User: The target is a DNA-binding helix-turn-helix protein from Lentilactobacillus. Its site mixes charged and greasy side chains across helices and loops, so how can an antibody Fv cover the greasy ones while satisfying the charges?

Target sequence: MEKISLNEVLAENILIRSQRLGLNLTGLIKKSGLSRNSLSYIRNGHARKIAFLTLEKIAQALECEPYELLKPVDF

Starting Fv: VH: EVQLVESGGGLVQPGRSLRLSCAASGFTFRDHNMHWVRQAPGKGLEWVSGISFFGFRKGYADSVKGRFTISRDNAKNSLYLQMNSLRAEDTALYYCAKERNSGPRGRHVIDVWGQGTMVTVSS VL: DIQMTQSPSSVSASVGDRVTITCRATQGIGRGLAWYQQKPGKAPKLLIYAADNLESGVPSRFSGSGSGTDFTLTISSLQPEDFATYYCQQSGYVPFTFGGGTKVEIK

A model of the two together, with the target as the first chain:
Amino acid sequence: MEKISLNEVLAENILIRSQRLGLNLTGLIKKSGLSRNSLSYIRNGHARKIAFLTLEKIAQALECEPYELLKPVDF
Amino acid sequence: EVQLVESGGGLVQPGRSLRLSCAASGFTFRDHNMHWVRQAPGKGLEWVSGISFFGFRKGYADSVKGRFTISRDNAKNSLYLQMNSLRAEDTALYYCAKERNSGPRGRHVIDVWGQGTMVTVSS
Amino acid sequence: DIQMTQSPSSVSASVGDRVTITCRATQGIGRGLAWYQQKPGKAPKLLIYAADNLESGVPSRFSGSGSGTDFTLTISSLQPEDFATYYCQQSGYVPFTFGGGTKVEIK
Repeated sequence: MEKISLNEVLAENILIRSQRLGLNLTGLIKKSGLSRNSLSYIRNGHARKIAFLTLEKIAQALECEPYELLKPVDF
Repeated sequence: EVQLVESGGGLVQPGRSLRLSCAASGFTFRDHNMHWVRQAPGKGLEWVSGISFFGFRKGYADSVKGRFTISRDNAKNSLYLQMNSLRAEDTALYYCAKERNSGPRGRHVIDVWGQGTMVTVSS
Repeated sequence: DIQMTQSPSSVSASVGDRVTITCRATQGIGRGLAWYQQKPGKAPKLLIYAADNLESGVPSRFSGSGSGTDFTLTISSLQPEDFATYYCQQSGYVPFTFGGGTKVEIK
């Protein structure tokens, strides 16, 4: 197993789960209540830290538990 | 314009290795799952491998599992296929393929193909 | 693995004909099916995704239908540029297998 970068694992979860739900970035902004800039930064894999509340808002919008966003997800 | 340019093909002996590369441009590379698809001369299309946005999940056809490794470098907009223990039946044109990733439909559907790089495995 | 069976393997047709190509999956794949067109010496081109959605720039004479295990690509009025080989691919489950192809050729 290669080195795991949690910021990239989170980004991949967002991308895969959005794809499954048919959500584009605009839809994710609306469902999560987060700003475009914040979501873009997180889903690009650039975020080095994340507030628990932000993680919870993303998980709610993606219809999963917050802890699931921190491990790799299948295609 | 979206472009996928494959390289690294050639003539090799059975049991040897090759590494294919694909240079991507004209789209945000990290926002797309990527695939390799091959086509033996005069034959149909065969899906070979796929890789998720950041590479945490990879898929392989049974015929190449354990011998081929897909990888990507999002900083370089590049996709790779490491092909080890090559066999005559691996002879094919290898296409780099971009997955469609917009709108609510079309998961794992390929929308853009490269022109391919030829791999010939022969004694 | 899910196997995709295309039929017919080839069809001879004239310009203006209606051509129907079928694709059958060994297991249910919902609507996770795509159709591609390939001309000799060229890379494949996406025609239809998610069983019945026409890709941008593809002529409306192409249509797709089906769900579950049985899928159809239809060309309502064959044009000279439609003589090619057509492939289905299931896009639901790894490995994303292709059908064997259907060659549409001039009668």

Advisor: The starting model sets heavy CDR-H2 against the helix bearing E12, L15 and I16, while several loops meet F75 at the target's tail. All structures and binding changes here are predictions, not measurements. Numbering is sequential along each chain; residues marked heavy or light are the antibody's, and the rest are the target's. The baseline is the best design so far.

User: Heavy G50 in CDR-H2 only grazes F75. What is the expected effect of G to Y there?

Advisor: It is expected to diminish binding greatly, and the complex cannot be modelled reliably. A bulky ring may not fit here.

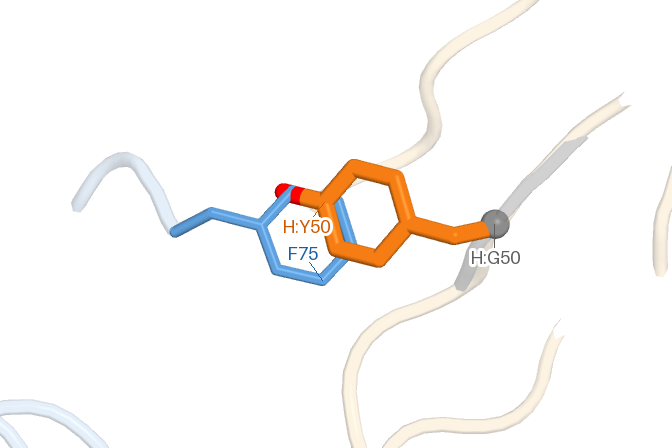
G to Y at heavy 50 near F75, overlaid on the baseline pose, with old side chains gray, new ones orange and target residues blue. The close-ups each come from a single predicted structure, whose polar contacts are dashed; the description keeps to bonds found in a majority of the models.

User: Heavy F54 lies against E8, A11, E12 and L15, heavy F56 against E8, V9, E12 and P72, and heavy G59 has no lasting contact. How does a candidate fare with F to Y at both 54 and 56, plus G to S at 59?

Advisor: Predicted binding is severely impaired. No dependable placement emerges, and this candidate cannot separate the substitutions.

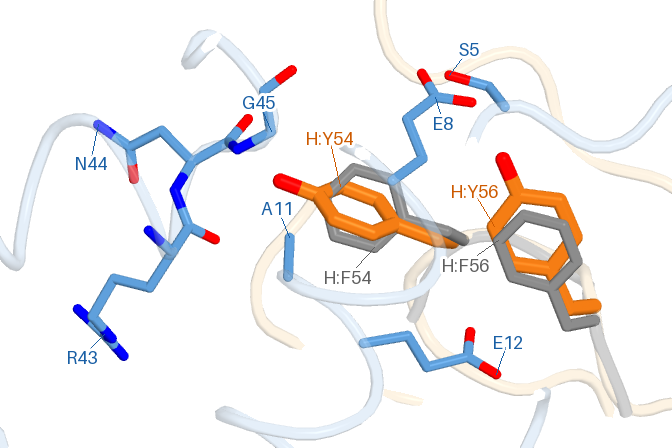
F to Y at heavy 54 and 56, overlaid on the baseline pose near E8, A11 and E12.

User: Heavy D31 brushes L15 and R43. Heavy F53 covers E12, L15 and I16, and its backbone hydrogen-bonds to E12, as does that of heavy G55. With D to S at 31, F to I at 53 and G to P at 55, is binding tighter or weaker?

Advisor: Much weaker, by prediction, with an uncertain pose. Proline lacks the backbone NH that could bond to E12, though the other substitutions may also contribute.

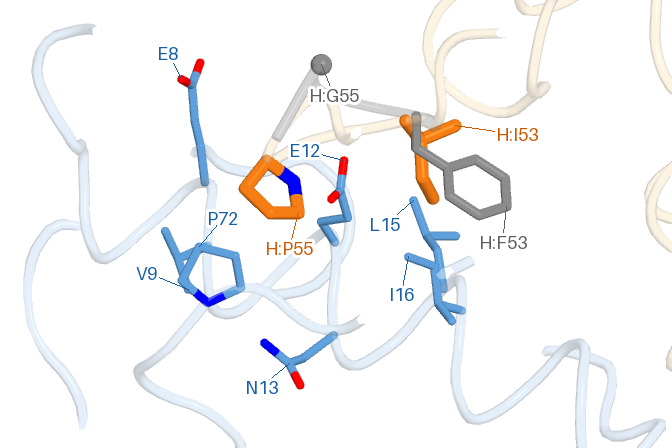
F to I at heavy 53 and G to P at heavy 55, overlaid on the baseline pose near E12, L15 and I16.

User: True or false: F to Y at heavy position 54 alone, on the ring lying between E8 and L15, would cost binding.

Advisor: True, a large loss is predicted, and the placement is unreliable. The added hydroxyl apparently suits this snug spot poorly.

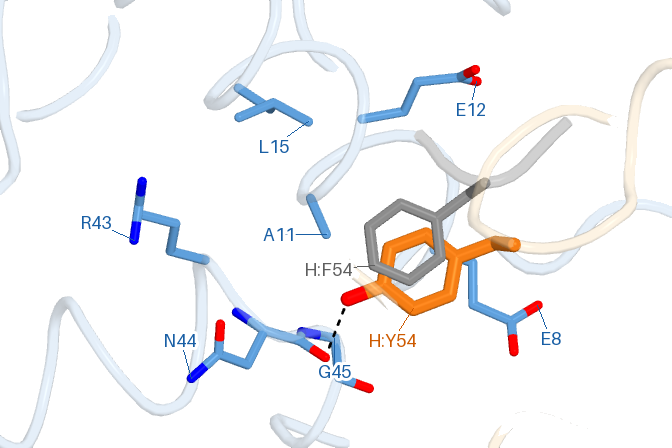
F to Y at heavy 54, with E8, A11, E12 and L15.

User: Heavy S52 hydrogen-bonds to E12 and touches F75, heavy K58 has no regular partner, and heavy P104 rests on G22. Characterise S to N at 52, K to Y at 58 and P to H at 104 together.

Advisor: Strongly unfavourable in the prediction, with no trustworthy pose. Disturbing the serine's bond is one possible cause.

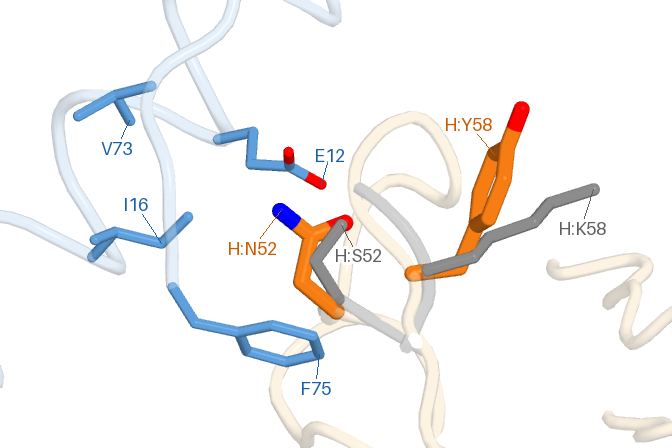
S to N at heavy 52 and K to Y at heavy 58, overlaid on the baseline pose near E12 and F75.

User: What should F to M do at heavy position 53, over E12, L15 and I16?

Advisor: It is expected to diminish binding, and the pose is uncertain. A flexible chain may cover the helix less well than a flat ring.

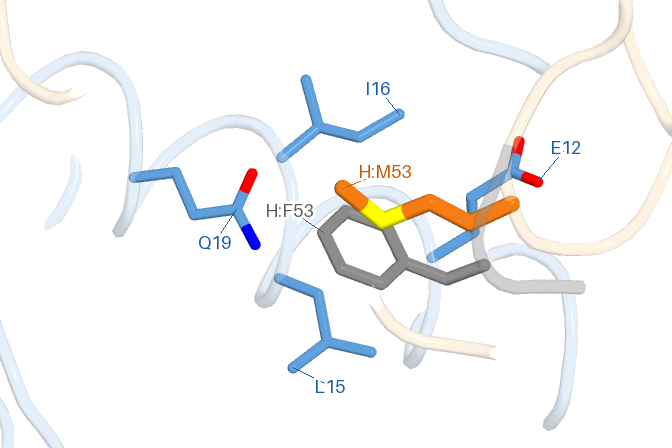
F to M at heavy 53, with E12, L15 and I16.

User: What is the outcome of V replacing F at heavy position 56, against E8, V9, E12 and P72?

Advisor: Predicted binding improves, making this the baseline. Valine keeps those neighbours, adds I4 and bonds to E12 through its backbone, perhaps because a smaller side chain lets the loop settle. Elsewhere, heavy D31 gains a backbone bond to Q19, while heavy E99 loses its bond to Q19 and heavy F53 its bond to E12.

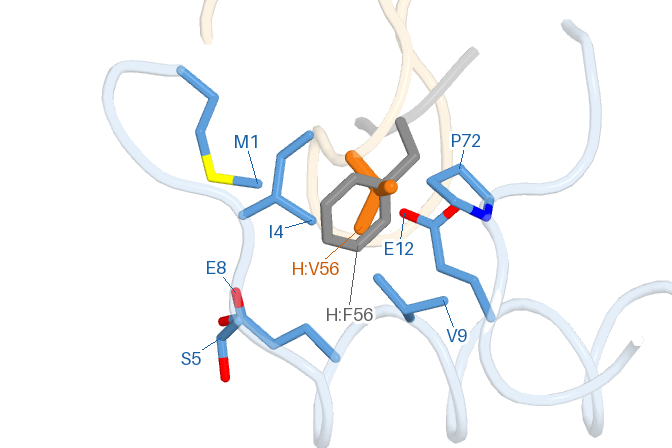
F to V at heavy 56, with I4, E8, V9, E12 and P72.

User: Heavy N101 in CDR-H3 leans on Q19. Does N to G bind more or less avidly?

Advisor: Less avidly, as modelled. Glycine makes a backbone bond to Q19, but heavy S102 loses its own, and the side-chain packing is gone.

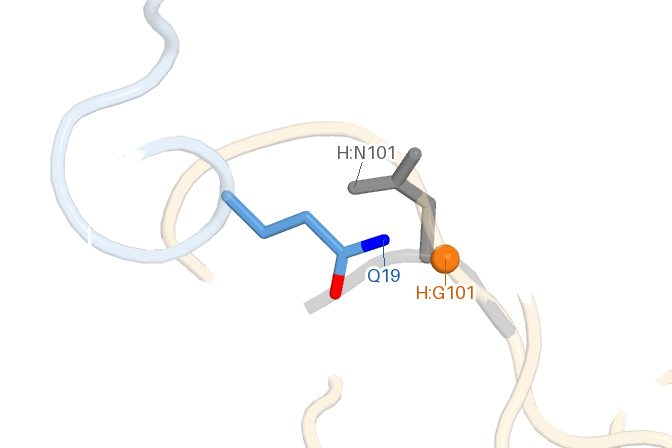
N to G at heavy 101, with Q19.

User: True or false: N to L at that same position beside Q19 would cost binding.

Advisor: False; it gains predicted binding and becomes the baseline. Leucine also rests on Q19, so the contacts alone do not explain the gain. It may cover the glutamine's carbon stem better.

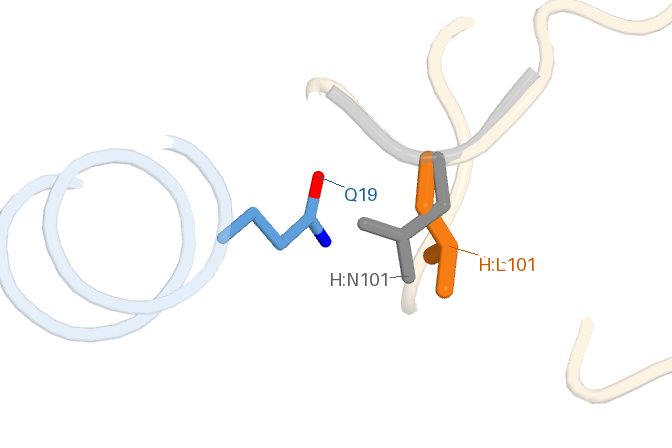
N to L at heavy 101, with Q19.

User: Characterise F to H at heavy position 53, which covers E12, L15 and I16.

Advisor: Very unfavourable: computed binding suffers badly. Histidine touches the same residues, though heavy R30 leaves L15. A polar ring probably matches this greasy patch poorly.

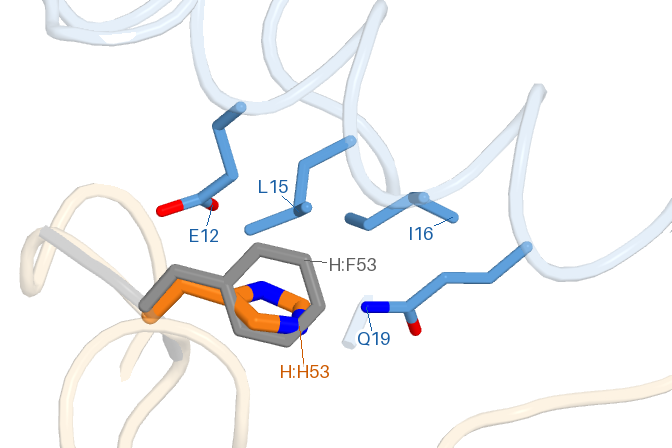
F to H at heavy 53, with E12, L15 and I16.

User: Heavy P104 now just skims Q19 and R20. What is expected of P to S?

Advisor: Essentially no effect on predicted binding, so the baseline stays. Serine finds no lasting partner, and heavy K58 picks up E2. The position seems peripheral.

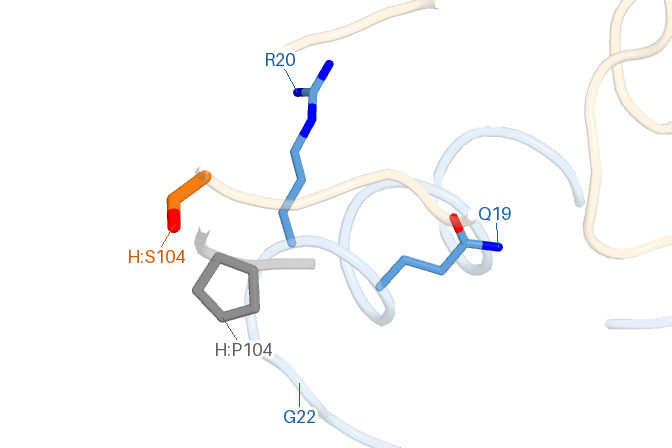
P to S at heavy 104, with Q19, R20 and G22.

User: Heavy G50 and heavy I51 graze F75, while heavy F54 spans E8, A11, E12, L15 and now N44. How do G to T at 50, I to L at 51 and F to Y at 54 fare?

Advisor: Predicted binding is badly impaired. Threonine meets F75, but heavy N33 and light F96 lose it. Tyrosine bonds to the backbone of R43 and N44, giving up L15 and the backbone bond to E12. That fits its poor showing alone, although the other substitutions may share the blame.

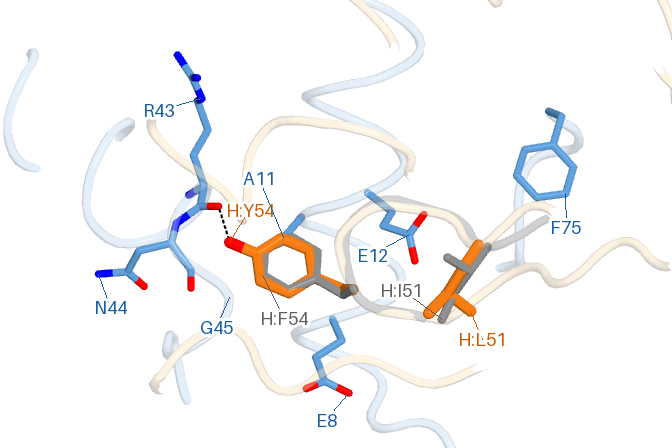
F to Y at heavy 54 and I to L at heavy 51, with E12, R43, N44 and F75.

User: Heavy S52 bonds to E12 beside F75. Does S to F tighten or weaken binding?

Advisor: It weakens predicted binding sharply, leaving no credible pose. The ring removes the hydroxyl and probably crowds the gap.

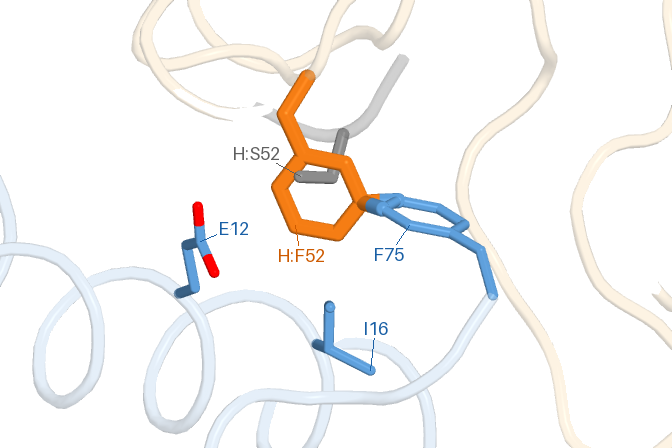
S to F at heavy 52, with E12, I16 and F75.

User: In CDR-H1, heavy D31 bonds to Q19 through its backbone and heavy N33 touches F75, which heavy G59 hardly reaches. True or false: D to E at 31, N to E at 33 and G to V at 59 would cost binding.

Advisor: False; predicted binding rises, and all are carried forward. Heavy E31 keeps Q19 and forms a salt bridge with R43, while heavy E33 and heavy V59 press on F75. Heavy F53 regains its bond to E12, and light V94 leaves F75. Longer reach and fuller packing plausibly help, but no single substitution can be credited.

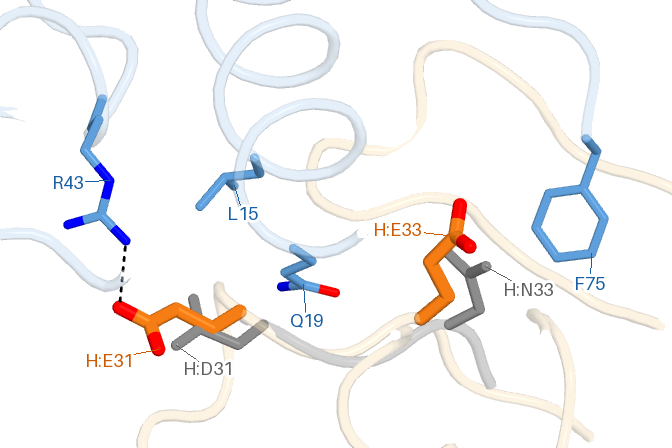
D to E at heavy 31 and N to E at heavy 33, with Q19, R43 and F75.

User: Heavy R57 touches P72 and F75 and forms a salt bridge with D74. Characterise R to F.

Advisor: Unfavourable, by prediction. The ring lies along P72, V73, D74 and F75, but that apparently cannot repay the lost charge pairing.

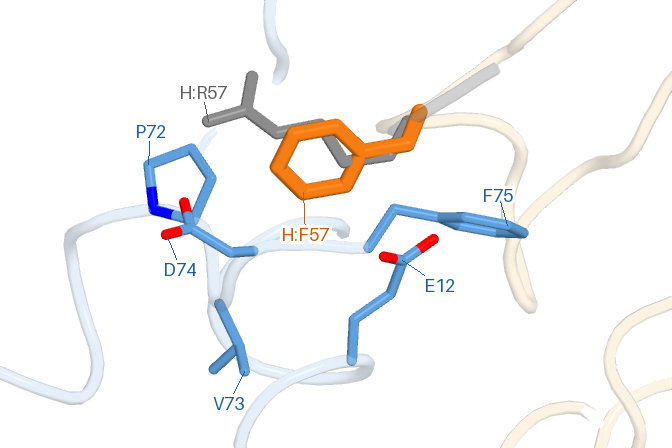
R to F at heavy 57, with P72, V73, D74 and F75.

User: What is the expected effect of L to G at heavy position 101, against Q19?

Advisor: Diminished binding is expected. Again glycine bonds to Q19 while heavy S102 lets go, suggesting that a side chain is useful here.

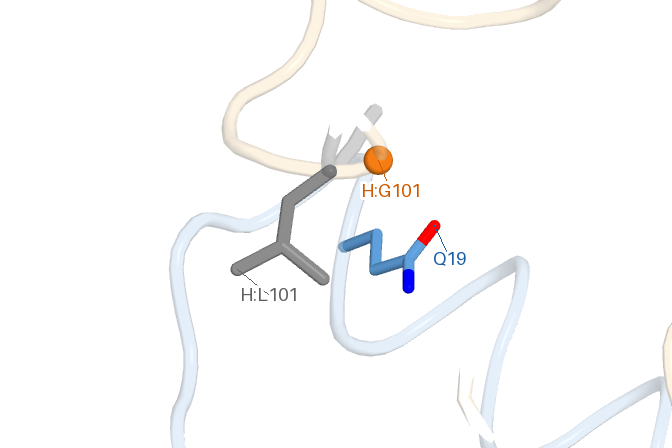
L to G at heavy 101, with Q19.

User: Heavy R57 pairs with D74, heavy L101 rests on Q19, and light Y93 has no stable contact. What about R to Q at heavy 57, L to G at heavy 101 and Y to R at light 93?

Advisor: Modelled binding is heavily impaired. Heavy Q57 keeps only F75, and light R93 finds no partner. Heavy G101 bonds to Q19, but heavy E31 and heavy S102 lose their bonds to it, and heavy G55 loses E12. Several losses probably add up.

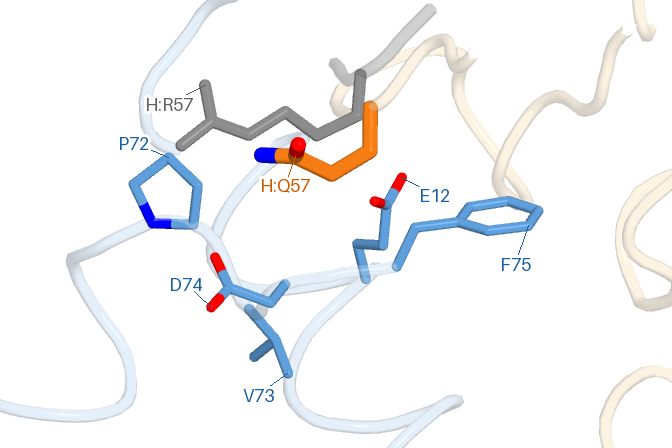
R to Q at heavy 57, with P72, D74 and F75.

User: Which design is best overall?

Advisor: The one with heavy E31, E33, V56, V59 and L101. It is predicted to bind far better than the start, with a confidently modelled interface.

Final Fv: VH: EVQLVESGGGLVQPGRSLRLSCAASGFTFREHEMHWVRQAPGKGLEWVSGISFFGVRKVYADSVKGRFTISRDNAKNSLYLQMNSLRAEDTALYYCAKERLSGPRGRHVIDVWGQGTMVTVSS VL: DIQMTQSPSSVSASVGDRVTITCRATQGIGRGLAWYQQKPGKAPKLLIYAADNLESGVPSRFSGSGSGTDFTLTISSLQPEDFATYYCQQSGYVPFTFGGGTKVEIK

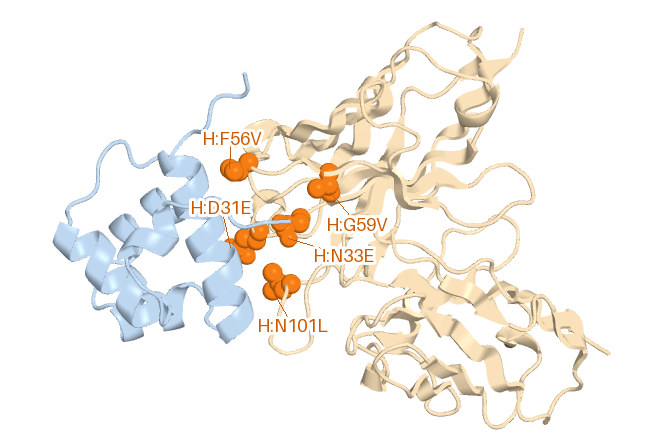
The final complex, with the target pale blue, the antibody pale orange and the changed side chains as orange spheres.

User: What does this target want from a binder?

Advisor: The predictions favour a heavy CDR-H2 that surrounds E12 with hydrogen bonds from heavy S52 and the backbone of heavy 53 to 56. They favour phenylalanine at heavy 53 and 54 over L15, compact valine at heavy 56, arginine at heavy 57 for D74, and leucine at heavy 101 against Q19. Glutamates at heavy 31 and 33 with valine at heavy 59 are favoured as a set, reaching R43 and F75. They argue against large rings at heavy 50 or 52, methionine or histidine at heavy 53, tyrosine at heavy 54, losing the charge at heavy 57, and glycine at heavy 101.